# Reading a nanobody interface with UreE

The target is the urease accessory protein UreE from Nostoc sp., a member of a family that helps deliver nickel to urease.

Target sequence: MLTLTQLVTPNPDVAITLTLFLTAEERCRSRHRFETEDGQVVFLRLPRGTLLQDGDILQDETNGNLIRIAAKPEPVLTAVAQTQLLLMRAAYHLGNRHVPVEITPTYLRLSPDTVLRTMLEHMGLEITAEILPFQPELGAYGHHHPH

The site combines a β-strand whose backbone is open to hydrogen bonding, nearby hydrophobic patches and several charged side chains. The binder is a nanobody that reaches it mainly through CDR3.

Starting nanobody: EVQLVESGGGLVQPGGSLRLSCAASGFTFSSVNMYWVRQAPGKGLEWVATITKDGSEKYYVDSVKGRFTISRDNAKKSLYLQMNSLRAEDTAVYYCARFSDLSPSYAKNLDYSLYRGQGTLVTVSS

The predicted pose of the binder on its target:
């Protein structure tokens, strides 16, 4: 059982004892109980609103051990386009629908969704289903107040 | 000890069918998502299909969608892959697999996070 309470600064001189693989959705749950696929119980007790990223280091409350967070490979759709302009247009439409999307110069990535896949293919993107780490773009709020 | 034992591979002509099975032991089978992955000669490991722990959702790589069906029987601790309309490019060793969410610190990549059996060979040849 692990109780992870503190995000710590990476230090190459301090040993990491374990790697915890979390999906993109799980990395957004700052205060939550996980049961791993091996039946291990993990408590996240971080400050509310903490967003975990691949490579983050957490400290276990019980024994002080350091735990690395890694993006767990999960089902995704990878979208590629013949032009960057088409890729940018696809990112715009996904963002307009509030879809979490991983954005890169050469591909977009999103969680599997049949309706969104059909939309993207209709726009001319090539879509591939894969099992890969998923790191969607962290949102930026405009002038809205996210209470 | 976690054990995954694949079976049902063999030689089949293009357009033929095979049913792969995987017997699982050493863990609570009904508590984990299960995967089929494959490795063609000289190639890397390719994901083929995923089924959720309760069987409610199934995902497939595009090259097999509509031809392959993943299923599970939690009471029998068994995973299956029904392969129809087989093609030469489906020739590979097929592995039954699961992930480990919590691993030693050196486990940074897919190979260390994915626990699999010894595999069963499928050869599609005319």
């Amino acid at each position: 059982m692990l109780t992870l309470t503190q995000l710590v600064t990476p230090n190459p001189d301090v040993a990491i004892t374990l790697t915890l693989f979390l999906t993109a959705e799980e990395r957004c749950r700052s205060r939550h109980r996980f049961e791993t696929e091996d039946g291990q119980v993990v408590f996240l007790r971080l400050p509310r609103g903490t967003l975990l990223q691949d490579g983050d280091i957490l400290q276990d409350e019980t024994n002080g051990n350091l735990i690395r967070i890694a993006a767990k490979p999960e089902p995704v759709l990878t979208a590629v386009a013949q032009t960057q302009l088409l890729l940018m247009r696809a990112a715009y439409h996904l963002g307009n629908r509030h879809v979490p999307v991983e954005i890169t110069p050469t591909y977009l990535r999103l969680s599997p969704d049949t309706v969104l896949r059909t939309m993207l293919e209709h726009m001319g993107l090539e879509i591939t289903a894969e099992i890969l780490p998923f790191q969607p773009e962290l949102g930026a709020y405009g002038h809205h107040h996210p209470h | 000890e976690v054990q995954l034992v694949e079976s049902g591979g063999g030689l089949v002509q293009p357009g033929g069918s095979l049913r792969l099975s995987c017997a699982a032991s050493g863990f609570t089978f009904s508590s984990v998502n299960m995967y089929w992955v494959r490795q063609a000669p000289g190639k890397g490991l390719e994901w083929v299909a995923t089924i959720t722990k309760d069987g409610s959702e199934k995902y497939y790589v595009d090259s097999v969608k509509g031809r392959f069906t993943i299923s599970r029987d939690n009471a029998k601790k068994s995973l299956y892959l029904q392969m129809n309309s087989l093609r030469a490019e489906d020739t590979a060793v097929y592995y039954c697999a699961r992930f480990s969410d919590l691993s030693p610190s050196y486990a940074k990549n897919l190979d260390y996070s994915l626990y699999r059996g010894q595999g069963t060979l499928v050869t599609v040849s005319s």

Nothing here is measured: every structure and outcome is computed.

In the starting model, CDR3 runs along target residues I16 to F21, while binder W47 and Y59 rest on target I131 and P75, respectively. Every substitution is in the binder. Each trial is built on and compared with the running best, initially the starting design.

## Trial 1: R98N and S103M

Q: Are R98N and S103M together expected to enhance or reduce affinity?

A: They are expected to reduce it greatly. Binder R98 forms a salt bridge with target D38, which neutral asparagine cannot keep. Binder S103 bonds to target T19 through its backbone, as methionine could in principle. The variant has no reliable placement, so the lost charge is only a suspect.

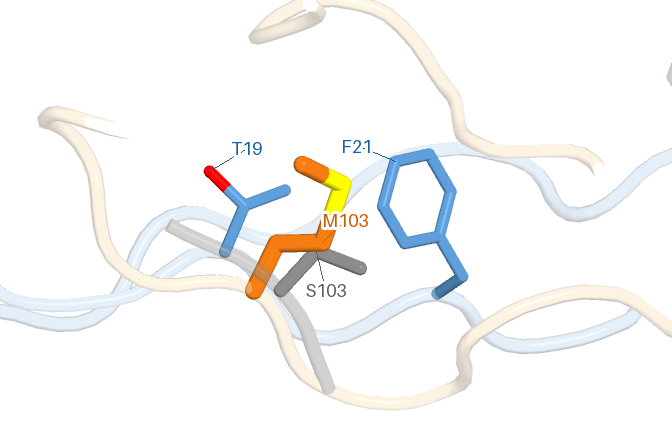
S103M near target T19 and F21, with the old side chain gray, the new one orange and target residues blue. Each close-up shows one of several predicted models, with close polar atoms joined by dashes; the description keeps to bonds found in a majority of the models.

## Trial 2: F99K

Q: If the F99K variant were made, would it lose grip on the target?

A: Yes, its grip is predicted to loosen sharply. Binder F99, in CDR3, lies against target P73 and I131. The lysine's contacts are uncertain, but a flexible, charged side chain probably suits that nonpolar surface much less than an aromatic ring.

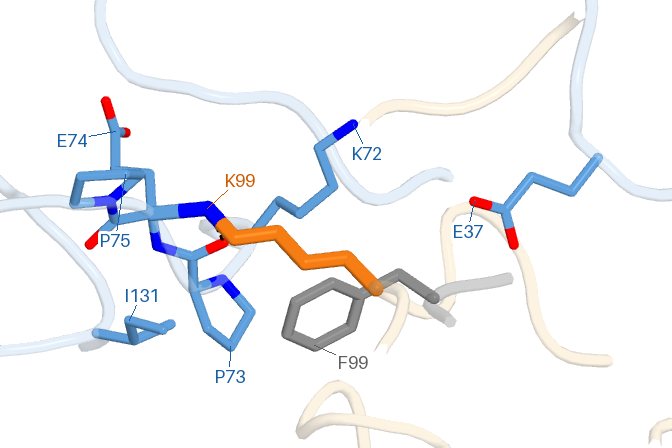
F99K with target K72, P73, P75 and I131.

## Trial 3: L102R

Q: Where does the L102R variant land relative to the running best?

A: Far below it, by prediction. Binder L102 nestles among target L2, L18, L20 and Q40. No dependable arrangement emerges with arginine, plausibly because this leucine-rich patch accommodates a long, charged group poorly.

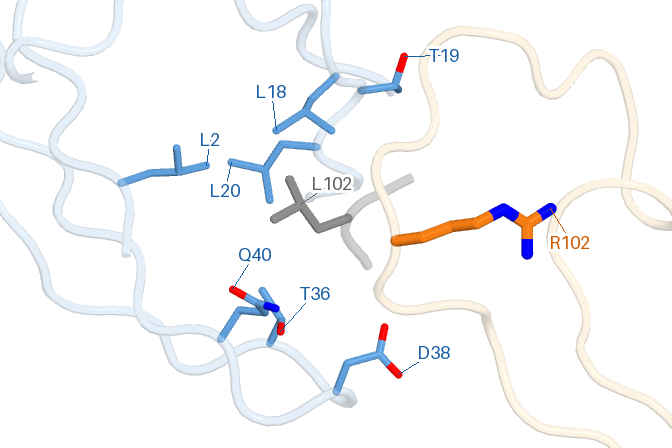
L102R overlaid on the earlier pose, among target L2, L18, L20 and Q40.

## Trial 4: S100H and L102K

Q: Should S100H with L102K raise or lower affinity?

A: The pair is expected to lower it greatly. Binder S100 only grazes target F21 and D38, whereas L102 fills the target's leucine patch. The new contacts are unresolved. Charge at position 102 is again a likely problem, though the bulkier histidine may contribute.

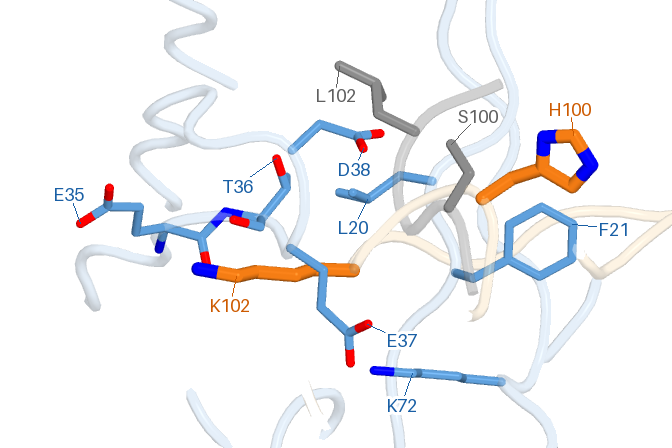
L102K and S100H overlaid on the earlier pose, near target L20, F21 and D38.

## Trial 5: V32A, R98P and P104G

Q: Would a variant carrying V32A, R98P and P104G lose grip?

A: Yes, its modelled grip loosens. Binder V32, in CDR1, touches target E37, R98 pairs with target D38, and P104 skims target T17 to T19. The substitutions trim a side chain, remove a charge and probably alter loop flexibility. With the variant's position uncertain, contacts cannot explain why this loss is milder than in trial 1.

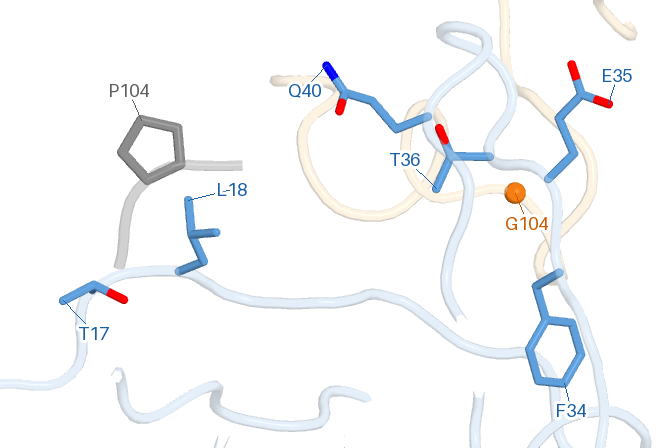
P104G overlaid on the earlier pose, with target T17 and L18.

## Trial 6: T50V, Y59A and D101N

Q: Where do T50V, Y59A and D101N place the design?

A: Far below the running best in predicted binding. In CDR2, T50 brushes target I131 and Y59 covers target P75 and P112. Binder D101 bonds to the backbone of target F21 and pairs with target K72. Removing the tyrosine ring from the prolines may be costly, but the new geometry is unclear and no substitution is isolated.

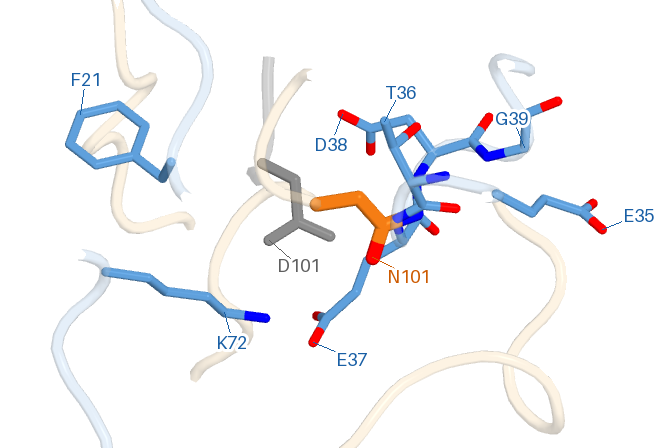
D101N overlaid on the earlier pose, near target F21, E37 and K72.

## Trial 7: F99N and S105F

Q: Is F99N with S105F expected to be affinity-enhancing or affinity-reducing?

A: It is expected to be strongly reducing. F99N removes the ring that meets target P73 and I131. S105F puts a bulky ring where serine hydrogen-bonds to the backbone of target I16. Either could hurt, and no trustworthy complex is available to distinguish them.

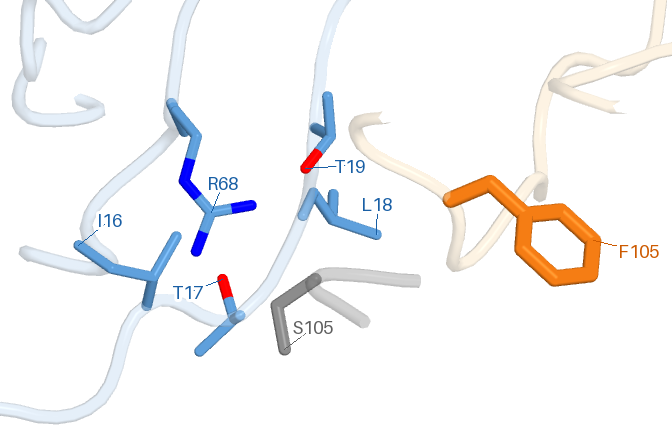
S105F overlaid on the earlier pose, beside target I16, T17 and R68.

## Trial 8: R98G and L110H

Q: Would R98G and L110H weaken the nanobody's hold?

A: Yes, the computed hold is far weaker. Glycine cannot replace the salt bridge from binder R98 to target D38, and histidine is more polar than binder L110, which leans on target P73. Both may matter, although the variant's contacts remain unknown.

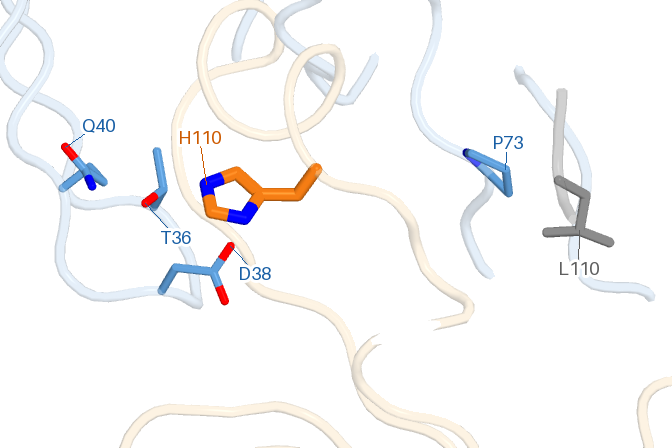
L110H overlaid on the earlier pose, with target D38 and P73.

## Trial 9: R98N, F99H and D101N

Q: How does the variant with R98N, F99H and D101N rank against the running best?

A: It is predicted to fall far below. The binder gives up the charges that pair with target D38 and K72, and its ring beside target P73 becomes more polar. The model settles on no clear arrangement, so the loss cannot be divided among them.

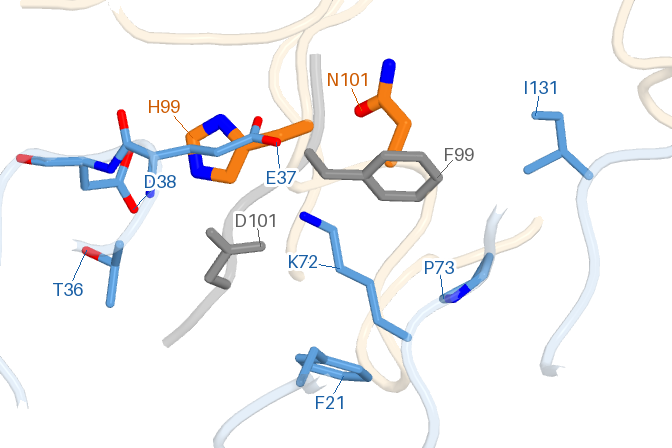
D101N and F99H overlaid on the earlier pose, near target F21, K72, P73 and I131.

## Trial 10: R98N, L102T and K108D

Q: Are R98N, L102T and K108D likely to enhance or reduce affinity?

A: A large reduction is expected. Binder K108 sits near the like-charged target R68, so aspartate looks attractive there. However, the partner for target D38 disappears, and a smaller, polar threonine replaces L102 at the target's leucine patch. Those costs may outweigh any benefit, but the new contacts cannot be assigned.

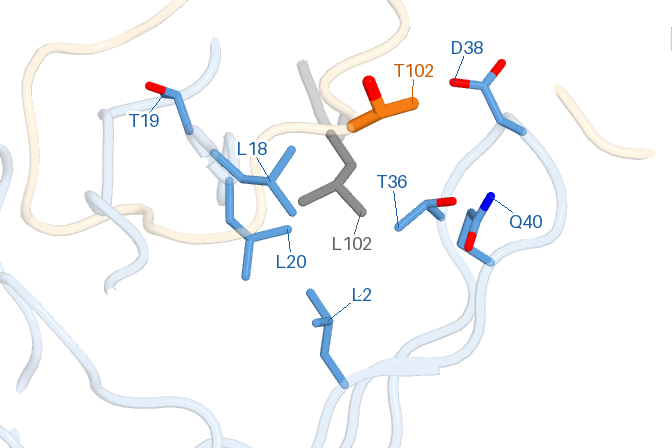
L102T overlaid on the earlier pose, among target L2, L18 and L20.

## Trial 11: R98K and K108Y

Q: If R98K and K108Y were made, would the grip loosen?

A: Yes, it is predicted to loosen greatly, with no well-defined bound position. Lysine keeps the charge that binder R98 offers target D38, but lacks arginine's reach and forked hydrogen-bonding group. Either that shape matters, or tyrosine fits poorly where binder K108 meets target R68, or perhaps both.

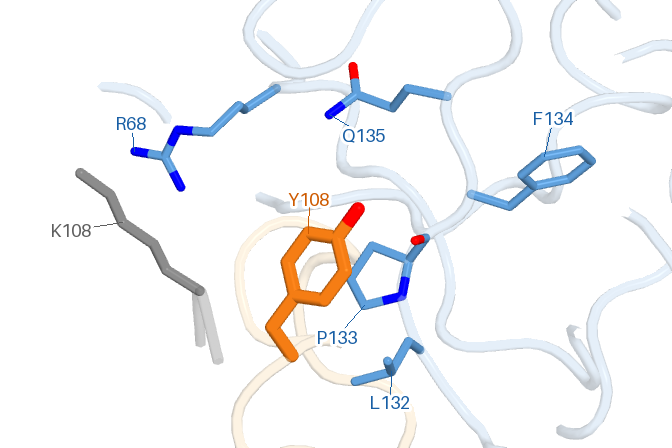
K108Y overlaid on the earlier pose, with target R68 and L132 to Q135.

## Trial 12: F99R, L102H and S105D

Q: Where does the combination of F99R, L102H and S105D land?

A: Far below the running best, as computed. Binder F99 and L102 both occupy nonpolar surfaces, while S105 bonds to target I16 and T17. The variant cannot be placed reliably. Trials 2 and 3 suggest that losing the hydrophobic residues could suffice, so this says little about S105D itself.

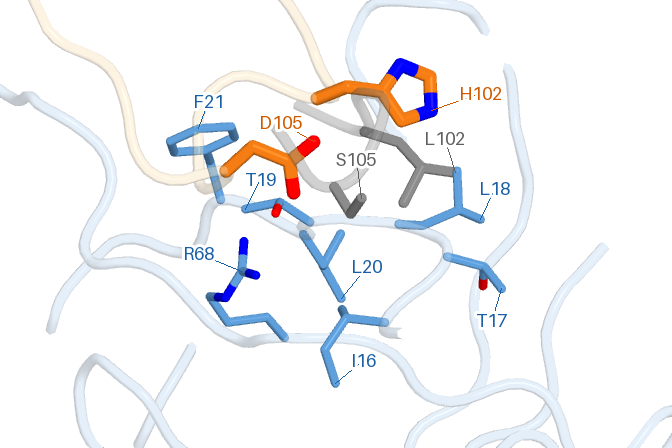
S105D and L102H overlaid on the earlier pose, along target I16 to F21 and R68.

## Trial 13: S113A

Q: Is S113A expected to enhance or reduce affinity?

A: It is expected to enhance it, and the variant becomes the running best. This CDR3 position touches target F21 both before and after, and binder F99 now reaches that ring too. Dropping the hydroxyl probably gives target F21 more compatible, nonpolar surroundings.

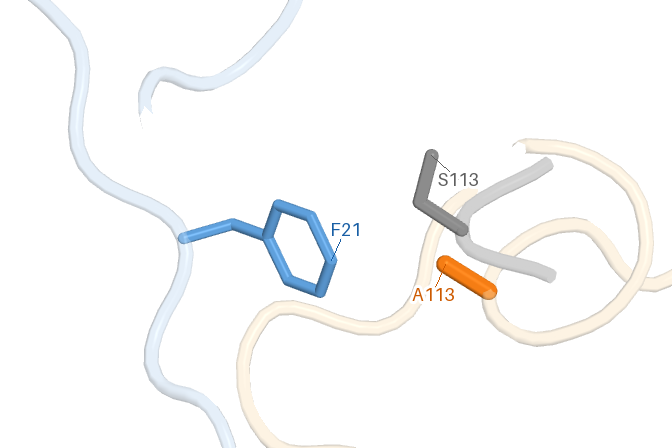
S113A beside target F21.

## Trial 14: T52I, Y106F and A113S

Q: Would T52I, Y106F and A113S cost the nanobody grip?

A: Yes, its predicted grip is far looser, so A113 stays. Binder T52, in CDR2, and Y106, in CDR3, make no consistent target contact, whereas A113 meets target F21. Restoring the hydroxyl plausibly undoes the previous gain. The new geometry is uncertain, and the other substitutions may act indirectly.

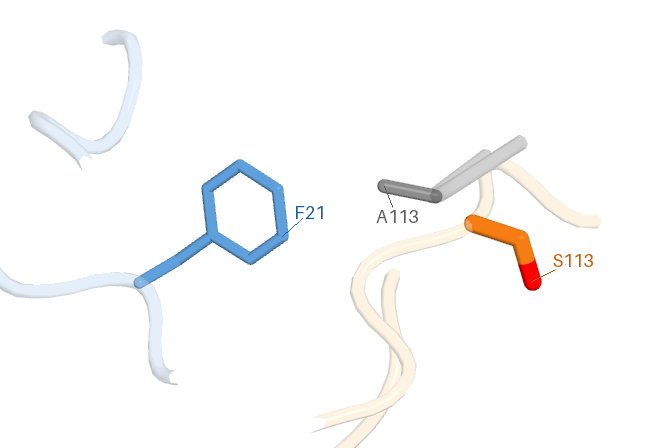
A113S overlaid on the earlier pose, beside target F21.

## Trial 15: S31N and D101H

Q: Where does the variant with S31N and D101H land relative to the running best?

A: Above it in predicted binding, and both substitutions carry forward. Binder H101 keeps the backbone bond to target F21, hydrogen-bonds to target E26 and E37, and adds contact with target F34. It gives up the salt bridge to target K72 but also ends the like-charge approach to target E37.

In CDR1, S31 grazes target E37, while N31 has no lasting contact. Elsewhere, binder W47 trades target P73 for E130, and binder D62 loses contacts with target T128 and A129. Histidine seems the likelier source of the gain, but it is not tested alone.

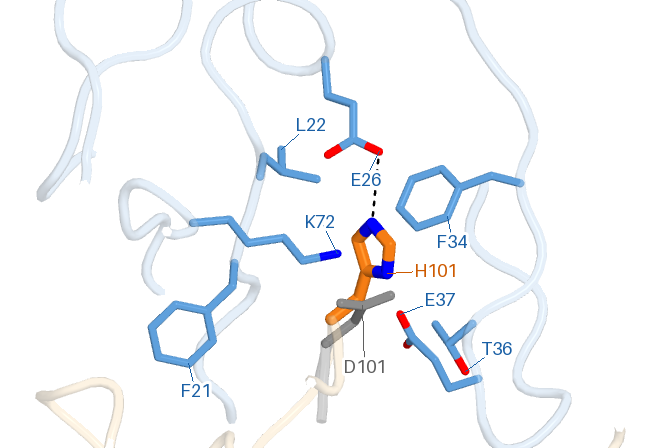
D101H among target F21, E26, F34, E37 and K72.

## Trial 16: H101D, S103I and S105D

Q: Should H101D, S103I and S105D together raise or lower affinity?

A: They are expected to raise it, giving a new running best. Binder I103 retains the backbone bond to target T19 and adds nonpolar contact with target F21. Binder D105 loses serine's hydrogen bond to target I16 but keeps the backbone pairing with target T17, bonds to target T19 and forms a salt bridge with target R68.

Binder D101 exchanges histidine's contacts with target E26 and F34 for the bridge to target K72, and binder W47 and D62 recover their earlier contacts. Added packing and charge pairing plausibly explain the gain, though no single substitution can be credited.

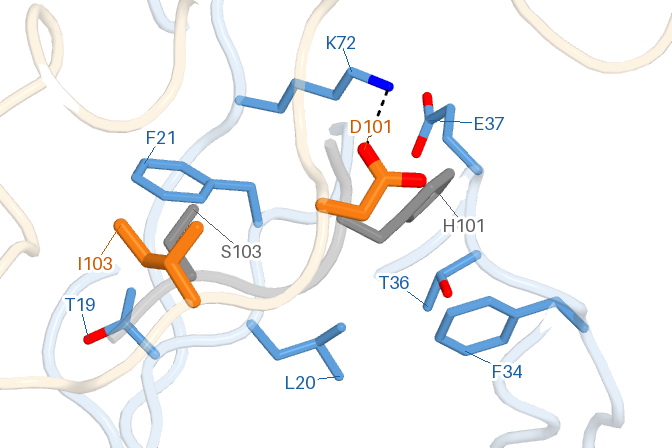
H101D and S103I near target T19, F21, E37 and K72.

## The overall best design

The trial 16 variant is the overall best. It differs from the start by S31N, S103I, S105D and S113A, and is predicted to bind far better, with a confidently modelled interface.

Final nanobody: EVQLVESGGGLVQPGGSLRLSCAASGFTFSNVNMYWVRQAPGKGLEWVATITKDGSEKYYVDSVKGRFTISRDNAKKSLYLQMNSLRAEDTAVYYCARFSDLIPDYAKNLDYALYRGQGTLVTVSS

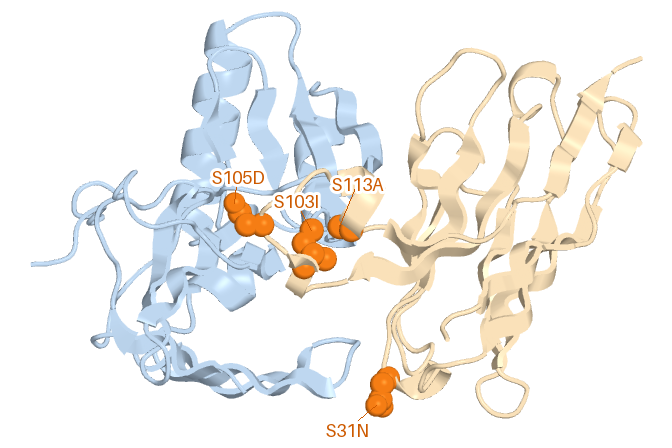
The final complex, with the target pale blue, the binder pale orange and side chains that differ from the start as orange spheres.

## What this target wants from a binder

The predictions favor a CDR3 whose backbone at positions 101, 103 and 105 pairs with target F21, T19 and T17. They favor hydrophobic side chains around it: binder L102 in the target's leucine patch, F99 and L110 against target P73 and F21, and I103 and a small A113 also beside target F21. The evidence is most direct at positions 99, 102 and 113, each changed alone.

Among polar contacts, the favored design pairs binder R98 with target D38, binder D105 with target R68 and framework D62 with target R117, the last untested by substitution. Position 101 appears in improved designs as either aspartate or histidine, with different partners. Aromatic binder W47 and Y59 extend the interface over target P73, I131, P75 and P112.

The predictions argue against positive charge at binder positions 99 and 102, and against serine in place of alanine at 113. Every variant replacing R98 also fares worse, though always alongside other substitutions, so arginine is the cautious choice there.